A tryptophan on a helix was the most distinctive residue of the binding site on the target, a bacterial OmpA family protein. The same helical stretch carried a tyrosine, an asparagine, a leucine and two lysines, while nearby loops supplied serine, threonine and arginine side chains. The binder was an antibody Fv with heavy and light variable domains.

Target sequence: MNGYATRLKFISKTAVVLFAALMMTSCATTTQVVLLPDKEDKVSVLEVTDTEGKKTQRLDQAWQSVKTSPLTGALGAPKVMDEKEVRAMFQHALAAQPPQPAVYILIFGSGRTSPTEDSLKLIPGILEAIKTRNSKNILVVGHTDTIGPAWYNLNLSLKRAKNVADILIEKGVPSENIEITSYGKEYPLVKRPDGVAEPKNRRVEITVR

Starting design: VH: DVQLQESGPSLVKPSQTLSLTCSVTGDSITRFELSWIRKFPGNRLEYMGYVDTDGETDYNPSLKSRISITRDTSKNQYYLDLNSVTTEDTATYYCANLVNGYWGQGTLVTVSA VL: DIVLTQSPATLSVTPGNSVSLSCRASQSIDNDLHWYQQKSHESPRLLIKYASDSFSGIPSRFRGRGRGTRFRLSINSVETEDFGMYFCQQNYDDFYTFGGGTKLEIK

The two are predicted to dock like this:
Amino acid sequence: MNGYATRLKFISKTAVVLFAALMMTSCATTTQVVLLPDKEDKVSVLEVTDTEGKKTQRLDQAWQSVKTSPLTGALGAPKVMDEKEVRAMFQHALAAQPPQPAVYILIFGSGRTSPTEDSLKLIPGILEAIKTRNSKNILVVGHTDTIGPAWYNLNLSLKRAKNVADILIEKGVPSENIEITSYGKEYPLVKRPDGVAEPKNRRVEITVR
Amino acid sequence: DVQLQESGPSLVKPSQTLSLTCSVTGDSITRFELSWIRKFPGNRLEYMGYVDTDGETDYNPSLKSRISITRDTSKNQYYLDLNSVTTEDTATYYCANLVNGYWGQGTLVTVSA
Amino acid sequence: DIVLTQSPATLSVTPGNSVSLSCRASQSIDNDLHWYQQKSHESPRLLIKYASDSFSGIPSRFRGRGRGTRFRLSINSVETEDFGMYFCQQNYDDFYTFGGGTKLEIK
Repeated sequence: MNGYATRLKFISKTAVVLFAALMMTSCATTTQVVLLPDKEDKVSVLEVTDTEGKKTQRLDQAWQSVKTSPLTGALGAPKVMDEKEVRAMFQHALAAQPPQPAVYILIFGSGRTSPTEDSLKLIPGILEAIKTRNSKNILVVGHTDTIGPAWYNLNLSLKRAKNVADILIEKGVPSENIEITSYGKEYPLVKRPDGVAEPKNRRVEITVR
Repeated sequence: DVQLQESGPSLVKPSQTLSLTCSVTGDSITRFELSWIRKFPGNRLEYMGYVDTDGETDYNPSLKSRISITRDTSKNQYYLDLNSVTTEDTATYYCANLVNGYWGQGTLVTVSA
Repeated sequence: DIVLTQSPATLSVTPGNSVSLSCRASQSIDNDLHWYQQKSHESPRLLIKYASDSFSGIPSRFRGRGRGTRFRLSINSVETEDFGMYFCQQNYDDFYTFGGGTKLEIK
């Protein structure tokens, strides 16, 4: 089997990648990779390497593409494609792509286990998003700032997540559709030295898929 | 190395305001929360209130009408004011950080005419 | 308010024997229950956090258990330094409360 395989290496945390193999050529498989922007027109960096490891191409622009050469089978140079052409070429894959998850953040006071009153105003919108999407996959993740020891913050973050989940359950969300996770102070939204308060980190993140 | 020390009068007359200070050494009070707790004769403990790292307060509902907890980050001190005291406010008063398990030694305040 | 009821109020024991102290919550508080010791003329000392987790430096003879509304503190082979008051405390909601205490005294 003389196929060309392409490996992907992500250099950044976020990337949207479309992958297609064109199998209808006479003797060879042609592979094409295109880097898509997100909804905010941001892109990550993507490295594409052929199977033999001989050639690597770096994609760092929206709609930038590489493909294998029909003459040599080698990985060609990057070029930026027209958005309309990319969408036409990959229309079935793009149409099958799931909706972006909706992410909500509820804020807490220092040491508090219930959301602030302003954050509770988000609950009706979260419930509407769950209903509209008919979501069966709701992730509730608790967090803290870096005040206090790790064991305290792990317990506090879990309590925050459980309390938010209970609010959703009381409002009619089936408990089997909710997954609860907590990370204490390990995954800050805003980085701060240990022992420094940060109100934005005192939060529960709700992801509605 | 964190030390908490209560200070203030040991005797207060009824109807007056009881005012106590909690002095903190060994760390900045911007880094932790502070609770006031009192122990009555007969060994009952009562949580009075709390001030968090943002300076926001929360009070025991039974005391909410007459308690005030404040802090001064430049002096590294917390303050308790309890208005309109009666003999039933006679207690040993503690400042504490419950998260880290730090407690002051306590100060006995007697409310008597 | 979440009311914590401790029993017995006084527990007399000969050193070397084991005891168990009870704390009952007026509603479920999951494992958000902590145990303190206070000896005469001393400040309270945290023994057990979150129902069963020993605080740093606490002897292994102190063990906590429970979840929901019923909690116990066990002291295996009581030593003379263990006599004093024992309190449970909850932080399930943002308005912390203490139990009425159990006095552990020499028989």

All structures and effects on binding were computed, and none was measured. Residues are numbered sequentially along each chain, not by an antibody scheme. Binder residues are labelled heavy or light, and all others belong to the target. Each candidate was made from, and compared with, the best design so far, called the reference.

Changing heavy valine 99 to phenylalanine sharply decreased predicted affinity. In the starting design this CDR-H3 valine rested against target Tyr152, whereas the candidate could not be placed reliably on the target. The space beside Tyr152 may have suited a small branched side chain and been too tight for a ring, although there was no dependable structure to confirm this.

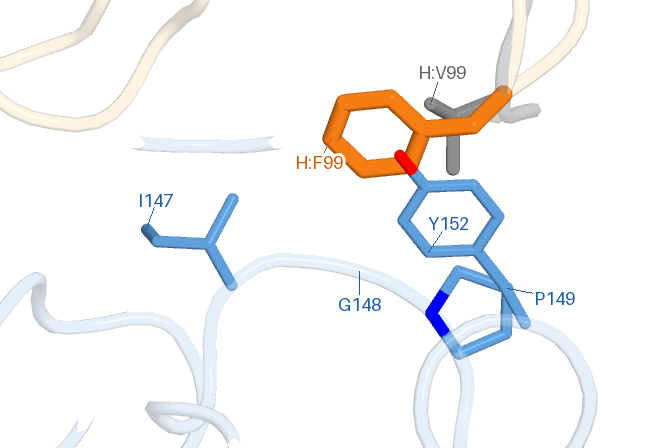
Heavy valine 99 to phenylalanine, with the old side chain in gray, the new one in orange, and target Ile147, Pro149 and Tyr152 in blue. Throughout, dashed lines are the polar contacts of just the one model drawn; the text follows the consensus of the predictions, so the two can differ.

With light aspartate 32 changed to tyrosine, predicted binding was improved. The CDR-L1 aspartate had formed a salt bridge with target Lys159. The tyrosine instead lay against that lysine and hydrogen-bonded to the backbone of Asn155, while light Asp94 gained packing against Thr113. Lysine has a long hydrocarbon stem, and covering it with a ring while making a hydrogen bond was plausibly worth more than pairing with its charge. This candidate became the reference.

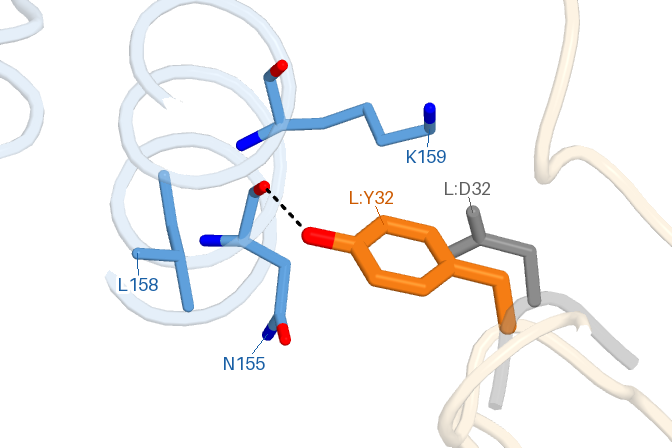
Light aspartate 32 to tyrosine, beside target Asn155, Leu158 and Lys159.

A candidate combining heavy glycine 101 to leucine, light tyrosine 32 to asparagine and light tyrosine 92 to phenylalanine gave a weaker modelled interaction. Heavy Leu101 reached target Trp151, where the glycine had made no lasting contact. Light Asn32 packed against and hydrogen-bonded to Lys159 but lost the bond to Asn155. Light Phe92 only grazed Lys159, which the tyrosine had held through packing and a backbone hydrogen bond. Elsewhere, the backbone of light Asn91 bonded to Lys159, and heavy Tyr50 lost its bond to the Ser110 backbone. The losses apparently outweighed the gains, but no single change could be blamed.

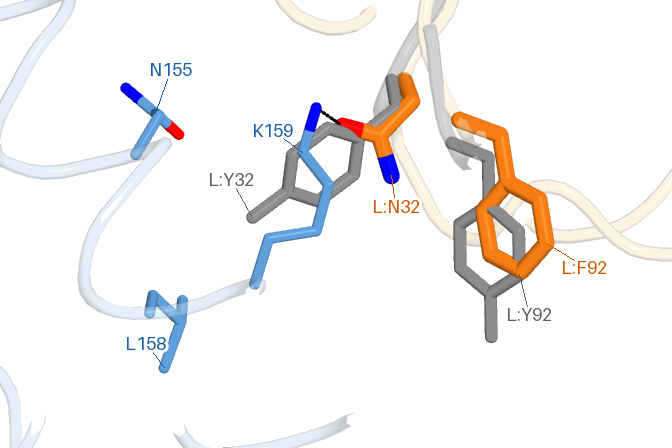
Light tyrosine 32 to asparagine and light tyrosine 92 to phenylalanine, with target Asn155, Leu158 and Lys159.

The change of light tyrosine 50 to leucine left predicted affinity far lower. Both side chains at this CDR-L2 position lay against target Trp151 and Asn155, so the contacts did not explain the size of the loss. A flat aromatic ring may simply have matched the tryptophan and the neighbouring amide better than a branched side chain.

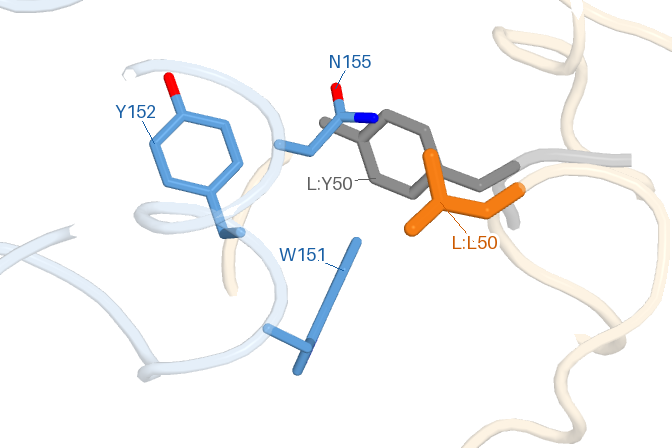
Light tyrosine 50 to leucine, near target Trp151, Tyr152 and Asn155.

When light aspartate 94 was changed to serine, predicted binding was reduced. The CDR-L3 aspartate had packed against target Arg112 and Thr113 and hydrogen-bonded to both the backbone and the side chain of Thr113. Serine held no stable contact, and the salt bridge from heavy Asp58 to Arg112 gave way to one from heavy Asp52. A short hydroxyl side chain probably lacked the reach and hydrogen-bond accepting capacity that the carboxylate offered this loop.

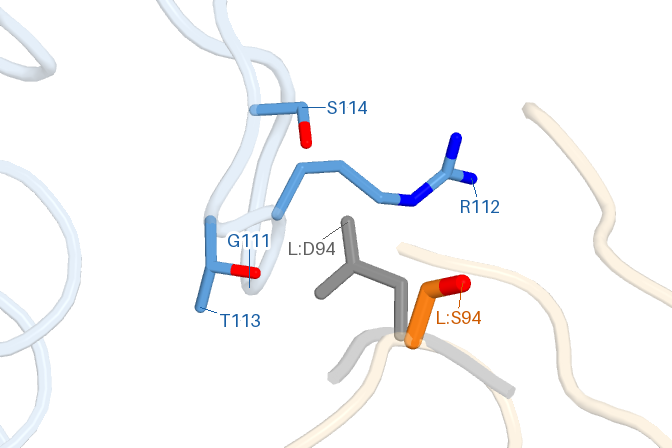
Light aspartate 94 to serine, with target Gly111, Arg112, Thr113 and Ser114.

The candidate carrying light tyrosine 50 to threonine was inferior by the score. Threonine kept the contact with target Trp151 but lost that with Asn155, and light His34 now also met Trp151. That added contact may have made the loss milder than with leucine. Together, the two replacements suggested a preference for an aromatic ring at this position.

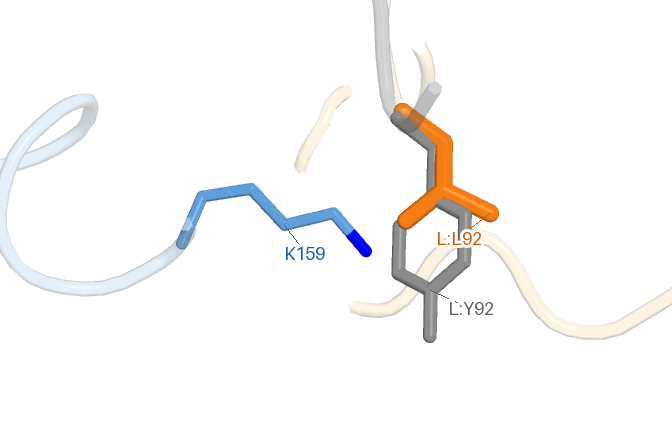
Light tyrosine 50 to threonine, beside target Trp151, Tyr152 and Asn155.

Changing light tyrosine 92 to leucine made the modelled interaction much weaker. The CDR-L3 leucine still leaned on target Lys159, but the backbone hydrogen bond to that lysine disappeared, as did the bond from heavy Tyr50 to Ser110. New polar contacts from heavy Arg31 and heavy Asp52 did not compensate. Hydrophobic contact alone seemed insufficient, perhaps because the tyrosine also helped to position its loop.

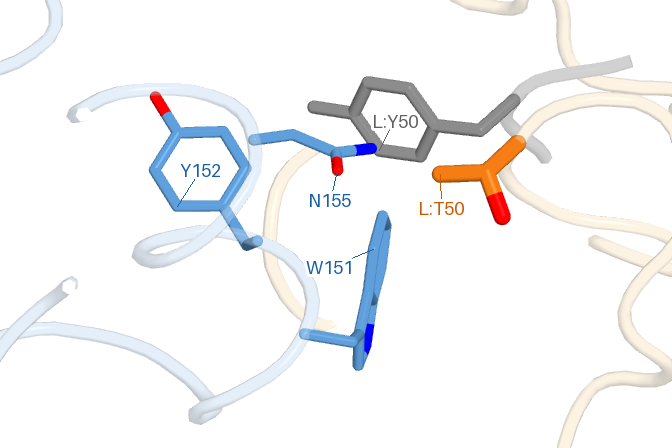
Light tyrosine 92 to leucine, next to target Lys159.

With light tyrosine 92 changed to glutamine, predicted affinity decreased steeply. Glutamine hydrogen-bonded to target Lys159 through its side chain, replacing the packing and backbone bond of the tyrosine. A flexible polar contact therefore appeared to be a poor substitute for a broad ring lying along the lysine.

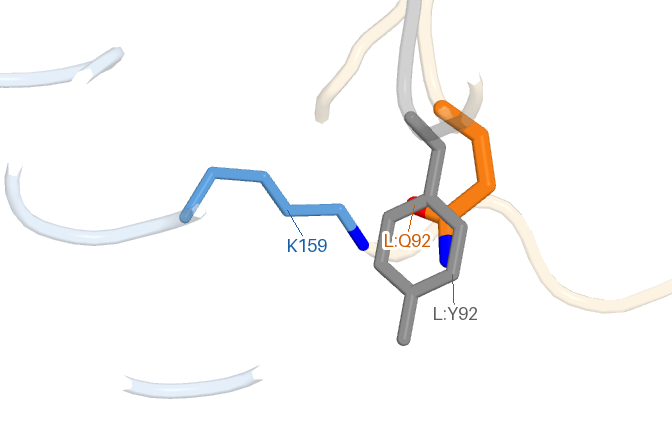
Light tyrosine 92 to glutamine, with target Lys159.

The change of heavy aspartate 58 to threonine left predicted binding essentially unchanged. The salt bridge from this CDR-H2 position to target Arg112 became a hydrogen bond, while heavy Asp52 paired with the arginine and the backbone of heavy Glu56 bonded to it. These neighbours probably made up for the missing charge. The change was not carried forward.

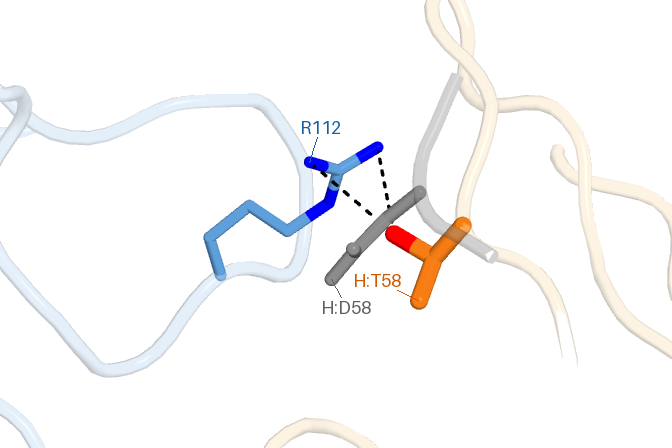
Heavy aspartate 58 to threonine, beside target Arg112.

Changing heavy glycine 101 to proline increased predicted affinity. Neither residue was in sustained contact with the target. Heavy Asp52 gained a salt bridge with Arg112, but that bridge had also appeared in inferior candidates and was not a sufficient explanation. Proline restricts a backbone that glycine leaves flexible, so it may have steadied CDR-H3 in a suitable shape. This candidate, carrying light Tyr32 and heavy Pro101, became the reference.

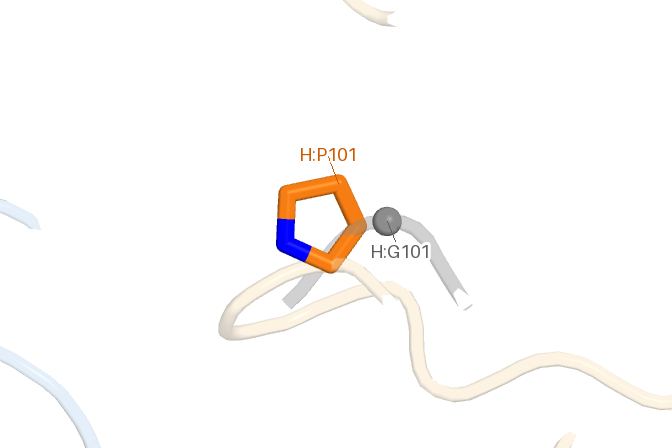
Heavy glycine 101 to proline, with no target residue near enough to be drawn.

When light asparagine 31 to arginine, light aspartate 93 to alanine and light aspartate 94 to isoleucine were combined, predicted binding was greatly reduced. Light Asn31 and light Asp93 had only brushed target Asn155 and Thr113, respectively, whereas light Asp94 had hydrogen-bonded to Thr113 and packed against Arg112. No trustworthy complex emerged for the candidate. The changes removed that carboxylate and shifted the binder's charge in the positive direction opposite a site rich in lysine and arginine. Either effect could have contributed.

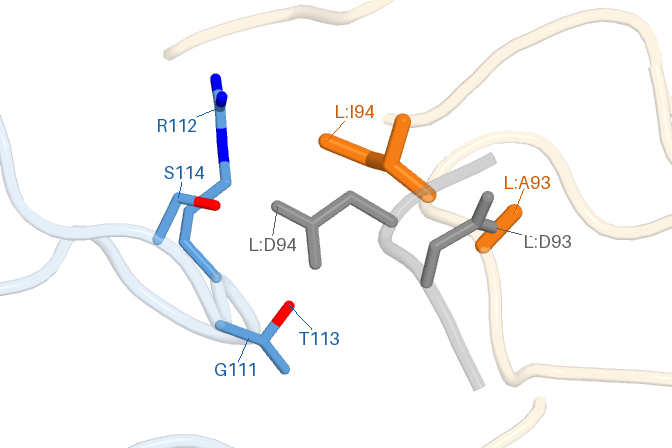
Light aspartate 94 to isoleucine and light aspartate 93 to alanine, near target Arg112, Thr113 and Ser114.

The change of heavy threonine 53 to tyrosine gave lower predicted affinity. The CDR-H2 threonine had hydrogen-bonded to target Ser110 and rested against Ile147. Tyrosine spread over Ser110, Ile147 and Ala197 and bonded to Asp145, but gave up the hydrogen bond to Ser110. A small, well-placed hydroxyl seemed to matter more here than wider coverage.

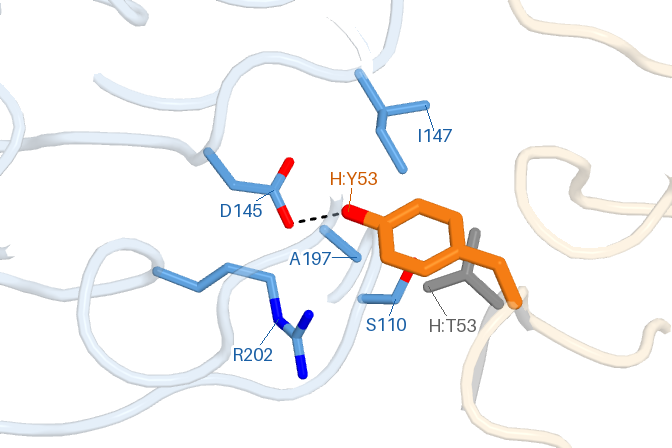
Heavy threonine 53 to tyrosine, among target Ser110, Asp145, Ile147, Ala197 and Arg202.

With light tyrosine 92 changed to glutamate, the modelled interaction got weaker. Glutamate preserved the packing and backbone hydrogen bond with target Lys159 and added a salt bridge. However, light Tyr32 lost its hydrogen bond and packing with Asn155, suggesting that the ring of light Tyr92 had helped to hold it in place. A complementary charge apparently could not repay that loss.

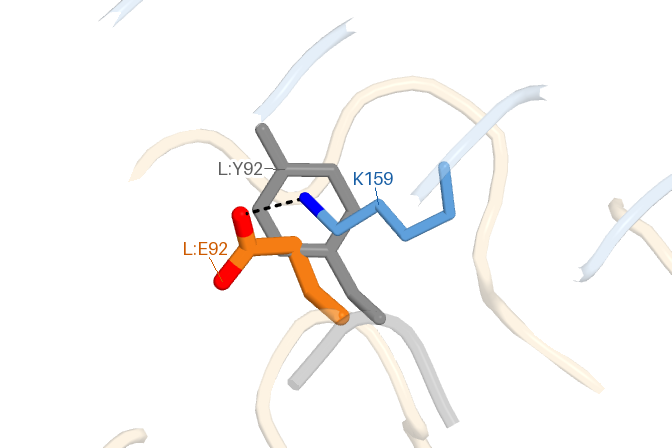
Light tyrosine 92 to glutamate, next to target Lys159.

A candidate combining heavy glutamate 33 to leucine, heavy asparagine 100 to aspartate and light asparagine 31 to phenylalanine was superior by the score. Light Phe31 settled against target Leu158, whereas the asparagine had only skimmed Asn155. Heavy Leu33 gave up the glutamate's hydrogen bond to Ser110 and sat loosely by Ser110, Gly111 and Ile147. Heavy Asp100, like its predecessor, made only marginal contact with Pro149 and Trp151, and heavy Arg31 gained packing against Gly195. The new hydrophobic contact was a plausible source of the gain, as was no longer having to strip water from a glutamate, but the effects could not be separated. All three changes entered the reference.

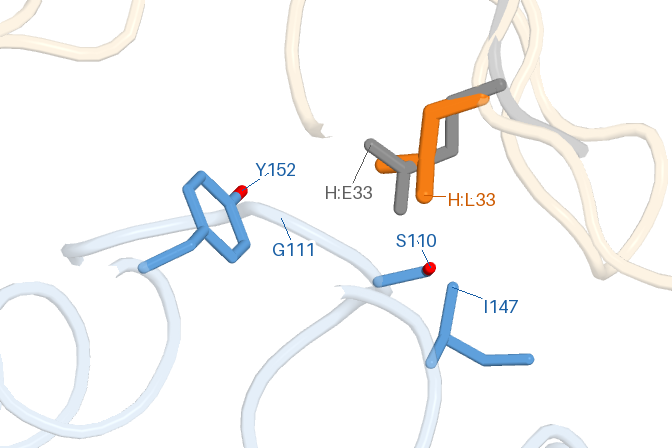
Heavy glutamate 33 to leucine, with target Ser110, Gly111, Ile147 and Tyr152.

Changing light phenylalanine 31 to tyrosine left predicted affinity about the same. The ring exchanged its contact with target Leu158 for packing and a hydrogen bond with Asn155. The two arrangements appeared to be of similar value, and phenylalanine was retained.

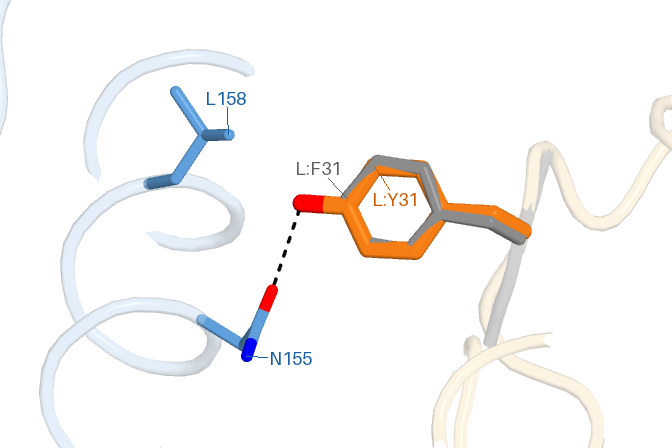
Light phenylalanine 31 to tyrosine, beside target Asn155 and Leu158.

The best design overall combined heavy glutamate 33 to leucine, heavy asparagine 100 to aspartate, heavy glycine 101 to proline, light asparagine 31 to phenylalanine and light aspartate 32 to tyrosine. Its predicted affinity was far higher than that of the starting design, and its interface was modelled with confidence.

Final design: VH: DVQLQESGPSLVKPSQTLSLTCSVTGDSITRFLLSWIRKFPGNRLEYMGYVDTDGETDYNPSLKSRISITRDTSKNQYYLDLNSVTTEDTATYYCANLVDPYWGQGTLVTVSA VL: DIVLTQSPATLSVTPGNSVSLSCRASQSIDFYLHWYQQKSHESPRLLIKYASDSFSGIPSRFRGRGRGTRFRLSINSVETEDFGMYFCQQNYDDFYTFGGGTKLEIK

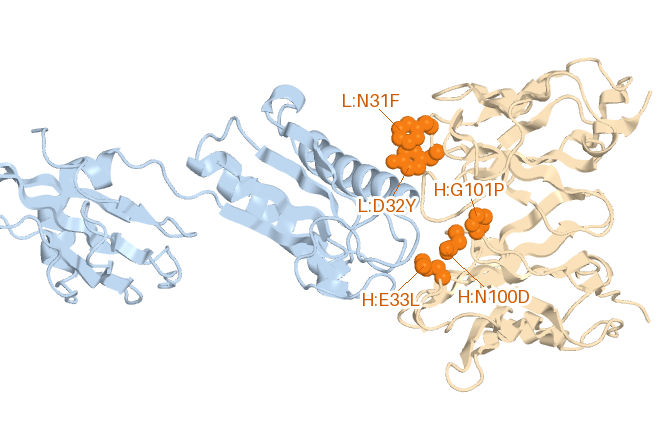
The whole final complex, with the target in pale blue, the binder in pale orange and the side chains that differ from the start as orange spheres.

Taken together, the predictions favored aromatic side chains along the target helix: light Tyr50 against Trp151 and Asn155, light Tyr32 against Asn155 and Lys159, and light Tyr92 against Lys159. Phenylalanine and tyrosine served about equally at light position 31. At the target loops, they favored compact polar residues, with light Asp94 bonding to Thr113 and heavy Thr53 to Ser110. The best model also paired heavy Asp52 with Arg112, heavy Asp54 with Arg202 and light Asp30 with Lys162, although these positions were never varied, and the charge at heavy position 58 appeared dispensable. In CDR-H3, the preference was for valine at heavy position 99, beside Tyr152, and proline at heavy position 101.

The predictions disfavored large rings at heavy positions 53 and 99, non-aromatic replacements for the light-chain tyrosines facing the helix, and loss of the carboxylate at light position 94. Although the site was positively charged, an acid was not always its preferred partner: beside Lys159, tyrosine gave higher predicted affinity than either aspartate at light position 32 or glutamate at light position 92.